# Recognition of a DUF771 protein by a helical minibinder

A tryptophan on a strand of the target, a DUF771 domain-containing protein, formed an aromatic patch with two tyrosines. In the starting 92-residue minibinder, helix 2 ran from a target loop, across this patch and along the target's aliphatic N-terminal region, which helix 1 also touched. All structures and outcomes described here were computed rather than measured.

Target sequence: MEITLTEQDLLSLAKQVAPLISPAKPDQDWAKLEDIRADLFAGKAKSWIRLYIFDRFPEVQIENGHQGAWVVGAHGQGSVTKIYLPYAREWMHERHNDIDWTAKMP

Starting binder: SKLSLKEIIEFGKKLLNRMAELERMLAEALKKEAEALKKAKKKKTKKTKKELKEAREIKDDILIEKFNNSNRYAPYMKVFYKFLKKKMKKNQ

Computed backbone of the complex, before any changes:
């Protein structure tokens, strides 16, 4: 099948695509949980964060397939927990009041 | 800088091919993680724990690359997919 593209089609595509292409960002969008727990999670221990945030709100775990998820390796068992910072910051801005910050480890 | 139509199409094809490859790699990584977990549960040694850690790291790296590609290039993929649907009635 032959596709015939006008100059107008090419210009339209280029105009739509150009503002959507961003420069490559370094891996600084991702952080290890240990490195950001003071900044993002009020310094709570990793086990606290896993129980009262990652387990309590399973939509944040990327493996669960929800849009806007931001945690990989949420339980750390054999792998390093990693946080996608832009989405984690957005989620915390919207949902920090839903977290029970006074909860104690069992 | 200017992008030719050929360059736009080739970039989109490479990205779609990479995403398909990542899906196949994830399926294999999940299988390997399950096998390593079964071994580590059966016999808790330094070797089986290391194998499980390595399998999980591979799986997590694949998830991260898929995630980064989806988020960074999602607007481009939306435009590119619409363009291809319009033009898929004919060969290139």
């Amino acid at each position: 099948m032959e596709i015939t593209l006008t100059e107008q089609d090419l210009l339209s595509l280029a105009k739509q695509v150009a503002p959507l292409i961003s420069p490559a960002k370094p891996d600084q969008d991702w952080a290890k949980l240990e490195d950001i727990r003071a900044d993002l999670f009020a310094g709570k221990a990793k086990s606290w964060i896993r129980l009262y945030i990652f387990d309590r709100f399973p939509e944040v775990q990327i493996e669960n397939g929800h849009q806007g998820a931001w945690v990989v390796g949420a339980h750390g068992q054999g792998s390093v927990t990693k946080i996608y910072l832009p989405y984690a910051r957005e989620w915390m801005h919207e949902r920090h009041n839903d977290i029970d910050w006074t909860a104690k480890m069992p | 800088s200017k992008l030719s139509l050929k360059e736009i199409i080739e970039f989109g094809k490479k990205l779609l091919n990479r995403m398909a490859e990542l899906e196949r790699m994830l399926a294999e990584a999940l299988k390997k993680e399950a096998e390593a977990l079964k071994k580590a549960k059966k016999k808790k040694t330094k070797k089986t724990k290391k194998e499980l850690k390595e399998a999980r790291e591979i799986k997590d790296d694949i998830l991260i690359e898929k995630f980064n590609n989806s988020n960074r290039y999602a607007p481009y993929m939306k435009v590119f997919y619409k363009f291809l649907k319009k033009k898929m009635k004919k060969n290139q």

Each trial mutated the best design so far, and its mutations were discarded unless stated otherwise.

## Trial 1: p.Arg56Asp and p.Lys90Ile

For the p.Arg56Asp and p.Lys90Ile variant, predicted binding deteriorated sharply. Binder Arg56, in helix 2, had lain against target Gln77 and hydrogen-bonded to its backbone, whereas binder Lys90 had no regular partner. A short carboxylate cannot donate that bond, a plausible cause, although the variant could not be placed reliably.

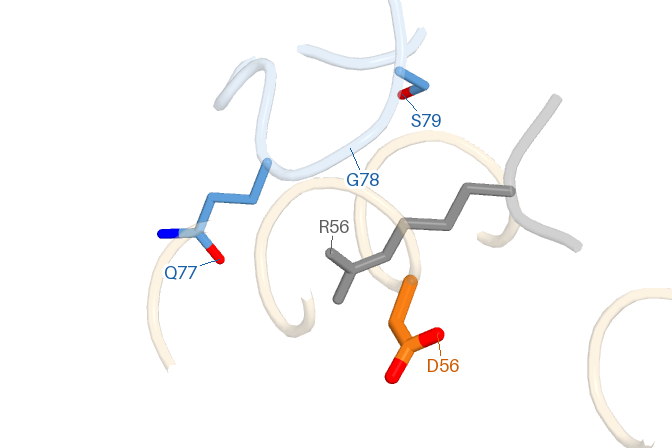
The p.Arg56Asp mutation laid onto the earlier pose, with the old side chain gray, the new one orange, and target Gln77, Gly78 and Ser79 blue. The close-ups each come from a single predicted structure, whose polar contacts are dashed; a bond that most other predictions lack is treated as absent in the text.

## Trial 2: p.Arg56Lys and p.Phe67Asp

Carrying p.Arg56Lys and p.Phe67Asp, the design was predicted to bind far more weakly. No dependable complex emerged. Binder Phe67, in helix 2, had nestled among target Trp30, Ile62, Tyr84 and Tyr87, where burying a charge would probably be costly. Lysine preserved the charge at binder position 56, but losing the guanidinium may also have mattered.

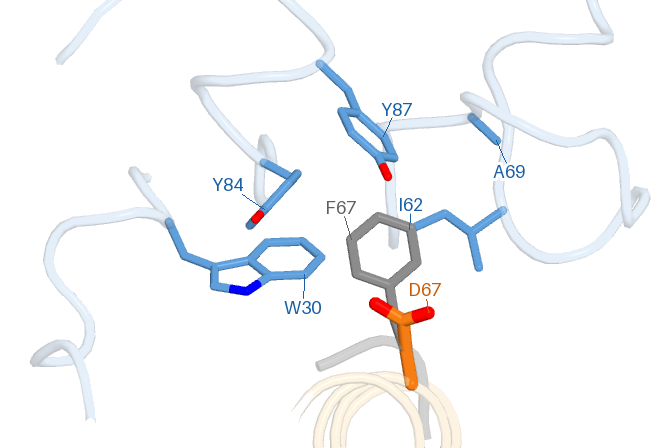
The p.Phe67Asp mutation laid onto the earlier pose, among target Trp30, Ile62, Tyr84 and Tyr87.

## Trial 3: p.Leu5Val and p.Asn68Tyr

Per the model, p.Leu5Val with p.Asn68Tyr greatly lowered affinity. Binder Leu5, in helix 1, had touched target Leu5 and Leu10, while binder Asn68 hydrogen-bonded to target Trp30. Valine may have been too short or tyrosine too bulky, but the variant's placement was too uncertain to tell.

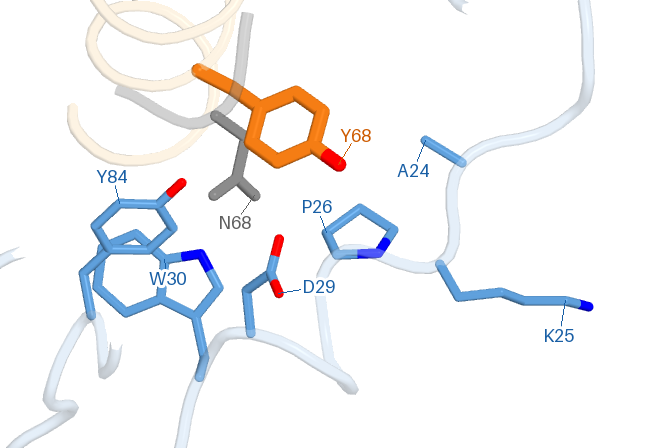
The p.Asn68Tyr mutation near target Pro26, Asp29, Trp30 and Tyr84.

## Trial 4: p.Asn68Thr and p.Tyr76Phe

In our computational screen, p.Asn68Thr with p.Tyr76Phe was predicted to leave binding about unchanged. Binder Thr68 kept the hydrogen bond to target Trp30, suggesting that another small polar group could serve. Binder Phe76, lacking the hydroxyl, still met target Val17 but no longer Ile21. Elsewhere, added nonpolar contacts may have offset a lost salt bridge between binder Lys87 and target Asp9.

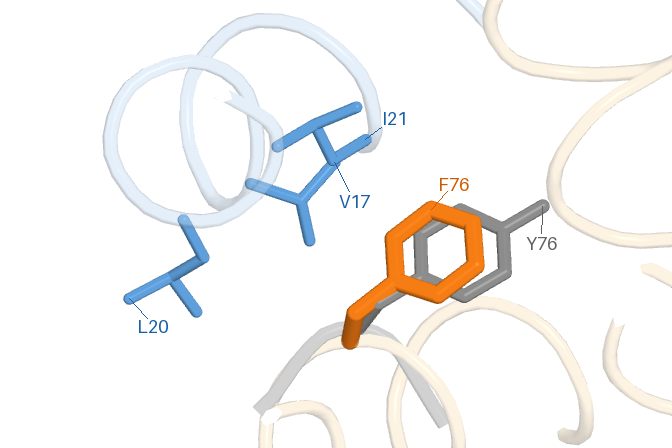
The p.Tyr76Phe mutation beside target Val17, Leu20 and Ile21.

## Trial 5: p.Arg56Asn and p.Gln92Ile

For the p.Arg56Asn and p.Gln92Ile variant, modelled binding deteriorated greatly. No trustworthy arrangement was found. Because the binder's terminal Gln92 had made no lasting contact, suspicion fell on position 56, where asparagine could donate hydrogen bonds but lacked arginine's reach and charge.

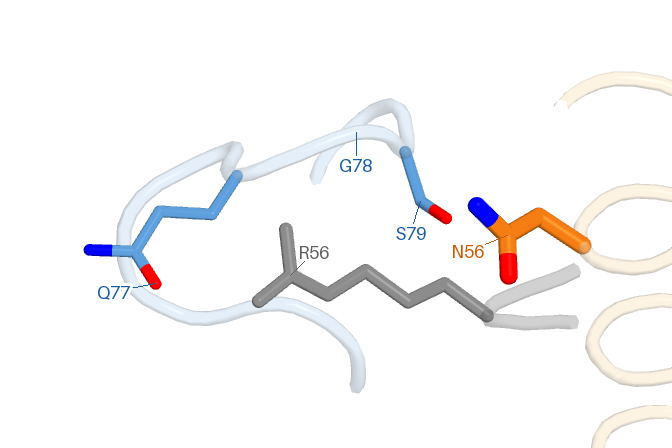
The p.Arg56Asn mutation beside target Gln77, Gly78 and Ser79.

## Trial 6: p.Arg56Ala and p.Lys90Glu

Carrying p.Arg56Ala and p.Lys90Glu, the binder was expected to be much weaker. It again lacked a reliable placement, and a methyl group could hardly replace arginine against target Gln77. Every replacement of binder Arg56 had fared badly, implicating this residue, although none was tested alone.

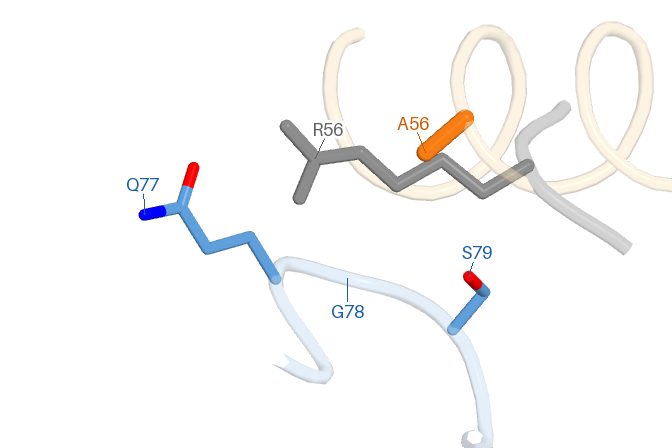
The p.Arg56Ala mutation beside target Gln77, Gly78 and Ser79.

## Trial 7: p.Glu57Gln and p.Phe67His

Per the model, p.Glu57Gln with p.Phe67His boosted affinity, and both were carried forward. Binder Gln57 shed a charge while staying against target Ser79. Binder His67 preserved the ring contacts with target Trp30, Ile62, Tyr84 and Tyr87 and added a hydrogen bond to the backbone of target Ala69. Binder Lys2, Leu3 and Phe11 also gained contacts. A polar ring apparently suited the patch, but either mutation could have supplied the gain.

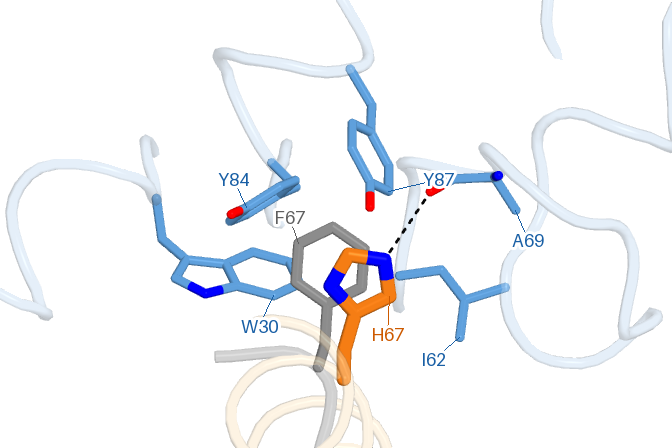
The p.Phe67His mutation among target Trp30, Ile62, Ala69, Tyr84 and Tyr87.

## Trial 8: p.Leu63Ala and p.Arg72Leu

In our screen, p.Leu63Ala with p.Arg72Leu was predicted to weaken binding severely. Binder Leu63 had rested on target Ile62 and Glu63, whereas alanine met Val72 in a shifted complex. Binder Arg72 had hydrogen-bonded to the backbone of target Leu20 and Ile21, while leucine, with no side-chain donor, found no steady partner. Either loss may have unseated helix 2.

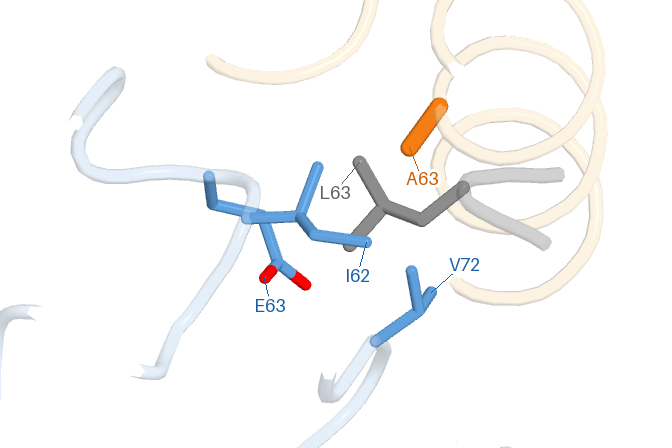
The p.Leu63Ala mutation near target Ile62, Glu63 and Val72.

## Trial 9: p.Asn71Val and p.Phe80Val

For the p.Asn71Val and p.Phe80Val variant, predicted binding improved, and both mutations were kept. Binder Asn71 had hydrogen-bonded to target Tyr84 and Tyr87; valine instead lay against both, perhaps covering the rings without the cost of desolvating an amide. Binder Val80 lost phenylalanine's contact with target Leu13, and its separate effect remained unknown.

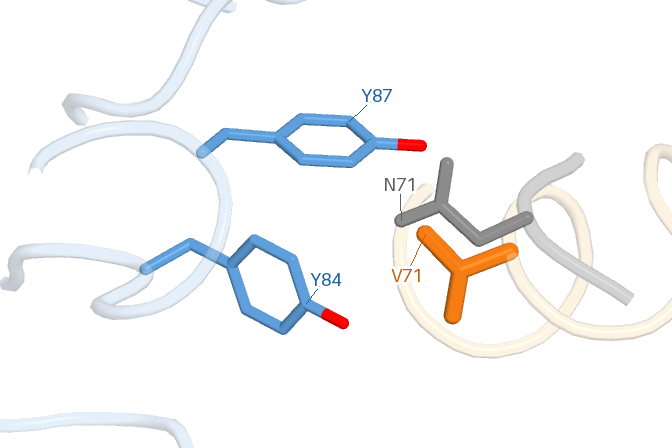
The p.Asn71Val mutation beside target Tyr84 and Tyr87.

## Trial 10: p.Met77Lys and p.Leu84Met

Carrying p.Met77Lys and p.Leu84Met, the binder was predicted to be much like the best design so far. Neither residue at binder position 77 engaged the target steadily, and both at position 84 only grazed target Ile3. These helix 2 sites were probably too peripheral to matter much.

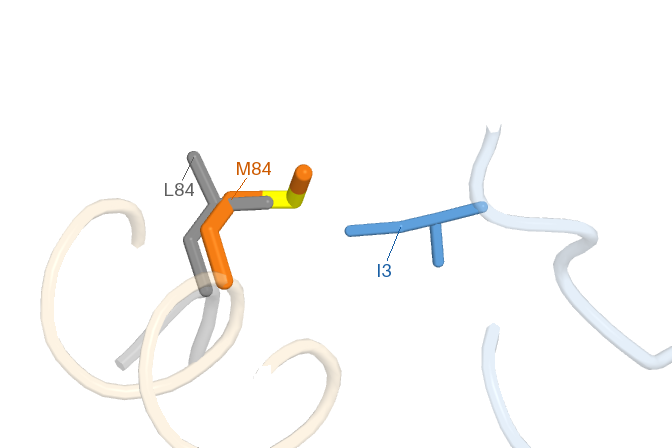
The p.Leu84Met mutation near target Ile3.

## Trial 11: p.Phe11His and p.Lys59Glu

Per the model, p.Phe11His with p.Lys59Glu lowered affinity steeply. Binder Phe11, in helix 1, had covered target Leu20 and Ile21, but the more polar histidine reached only Ile21. Reversing the charge of binder Lys59 abolished its salt bridge to target Glu63, and binder Asp60 now lay close to that acid. Repulsion and reduced nonpolar contact, including losses at binder Leu3, probably combined.

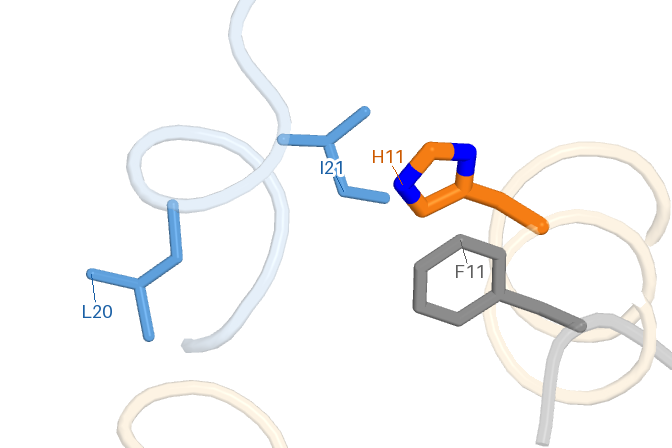
The p.Phe11His mutation beside target Leu20 and Ile21.

## Trial 12: p.Leu3Pro and p.Lys53Arg

In our screen, p.Leu3Pro with p.Lys53Arg was predicted to leave binding essentially unchanged. In the binder's N-terminal loop, proline retained target Ala14, Ala18 and Ile21 while losing Val17, apparently supplying enough nonpolar surface. Binder Lys53 had rested on target Gly78, and arginine merely brushed Gln77 and Gly78.

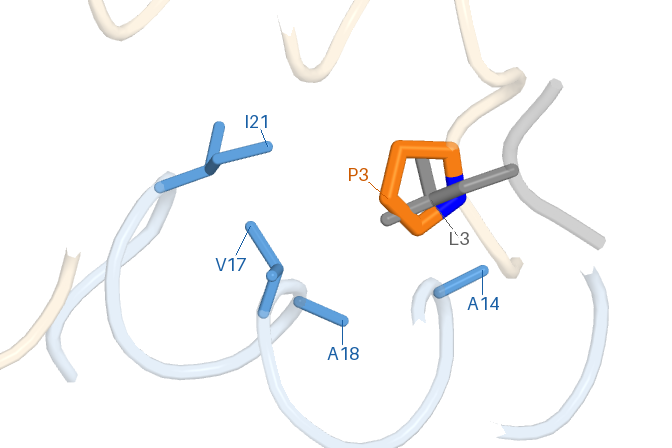
The p.Leu3Pro mutation near target Ala14, Val17, Ala18 and Ile21.

## Trial 13: p.Asp60Met and p.Asn68Tyr

For the p.Asp60Met and p.Asn68Tyr variant, computed binding deteriorated drastically. Binder Asp60, in helix 2, had touched target Val72 and hydrogen-bonded to Ser79, a bond methionine is poorly equipped to make. Tyrosine again replaced the binder's small polar partner for target Trp30. Without a credible complex, neither explanation could be singled out.

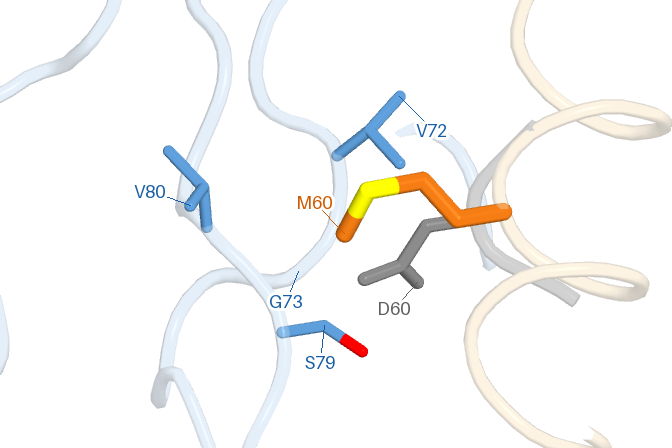
The p.Asp60Met mutation near target Val72, Gly73, Ser79 and Val80.

## Trial 14: p.Asp60Leu and p.Tyr76Arg

Carrying p.Asp60Leu and p.Tyr76Arg, the design was predicted to be a far weaker binder. Its Leu60 touched target Val72 and Gly73 but could not hydrogen-bond to Ser79. Its Arg76 left target Val17 for Leu20 and Gln16, bonding to the latter's backbone. The binder shifted and lost its salt bridge to target Glu63, which the new contacts apparently could not repay.

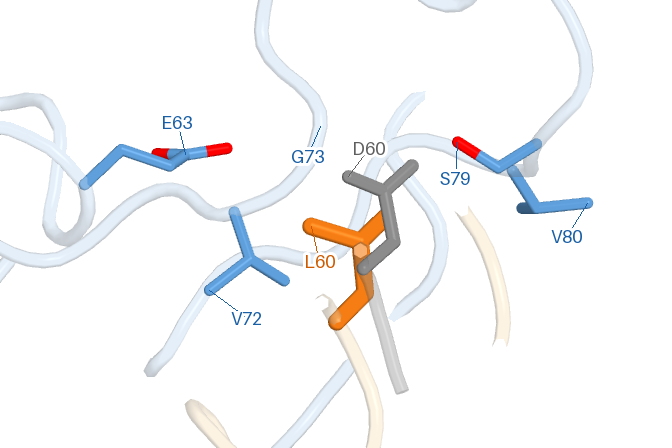
The p.Asp60Leu mutation near target Glu63, Val72, Gly73 and Ser79.

## Trial 15: p.Lys2Leu and p.Lys53Arg

Per the model, p.Lys2Leu with p.Lys53Arg did not appreciably alter affinity. At binder loop position 2, leucine met target Leu11 as lysine had, suggesting that this contact relied on hydrocarbon rather than charge. Binder Arg53 again only skimmed target Gln77 and Gly78.

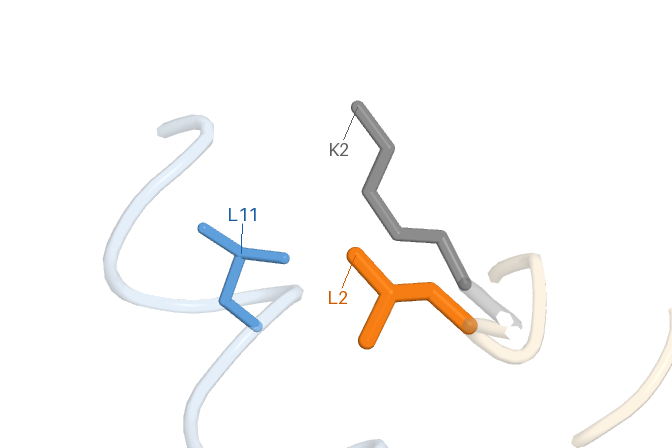
The p.Lys2Leu mutation beside target Leu11.

## Trial 16: p.Phe11Leu and p.Asp60Asn

In our screen, p.Phe11Leu with p.Asp60Asn was predicted to weaken binding. The smaller binder Leu11 kept target Ile21 but lost Leu20, and the binder's N-terminal loop shed contacts. Binder Asn60 retained the hydrogen bond to target Ser79, so the cost may have come from the missing charge there or the missing ring at position 11.

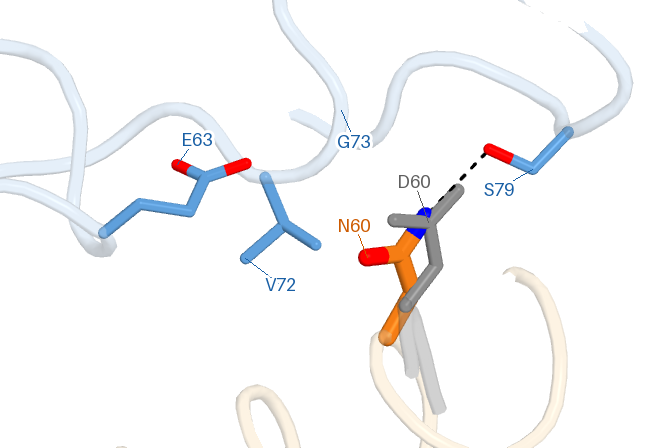
The p.Asp60Asn mutation near target Glu63, Val72, Gly73 and Ser79.

## Trial 17: p.Asp60His and p.Val79Gly

For the p.Asp60His and p.Val79Gly variant, predicted binding deteriorated. Binder His60 touched target Val72 and Gly73 and still hydrogen-bonded to Ser79. Binder Val79 had leaned on target Gln16, which glycine scarcely reached, and the binder's N-terminal loop again lost contacts. Histidine's bulk, the lost charge or glycine's tendency to loosen helices could each have contributed.

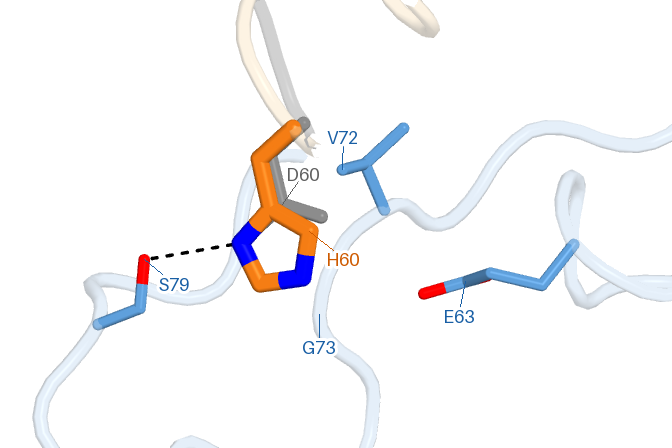
The p.Asp60His mutation near target Glu63, Val72, Gly73 and Ser79.

## The resulting design and the target's preferences

The best design overall came from trial 9 and carried p.Glu57Gln, p.Phe67His, p.Asn71Val and p.Phe80Val. It was predicted to bind far better than the start, in a confidently modelled complex.

Final binder: SKLSLKEIIEFGKKLLNRMAELERMLAEALKKEAEALKKAKKKKTKKTKKELKEARQIKDDILIEKHNNSVRYAPYMKVVYKFLKKKMKKNQ

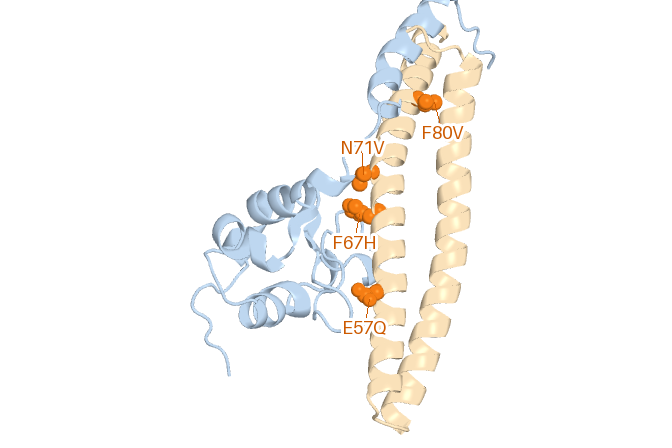
The whole final complex, with the target pale blue, the binder pale orange and side chains that differ from the start as orange spheres.

At the patch of target Trp30, Tyr84 and Tyr87, the predictions favored a ring at binder position 67, a small hydrogen-bonding residue at 68 and a compact nonpolar one at 71, beside aliphatic residues at 63 and 64. The bond from binder His67 to target Ala69 was absent from the final complex and may be dispensable.

Around the patch, the favored designs kept binder Arg56 against target Gln77, binder Lys59 paired with target Glu63, binder Asp60 bonded to target Ser79, and binder Arg72 bonded to the backbone of target Ile21. Along the target's N-terminal helix, they offered nonpolar surface, notably binder Phe11, while tolerating the changes tried at binder positions 2 and 3 and phenylalanine at 76.

Because mutations came in pairs, individual effects remained inferences. Within that limit, the predictions argued against replacing binder Phe11, Arg56 or Asp60, placing acids at 59 or 67, putting tyrosine at 68, or removing Leu63 and Arg72 together.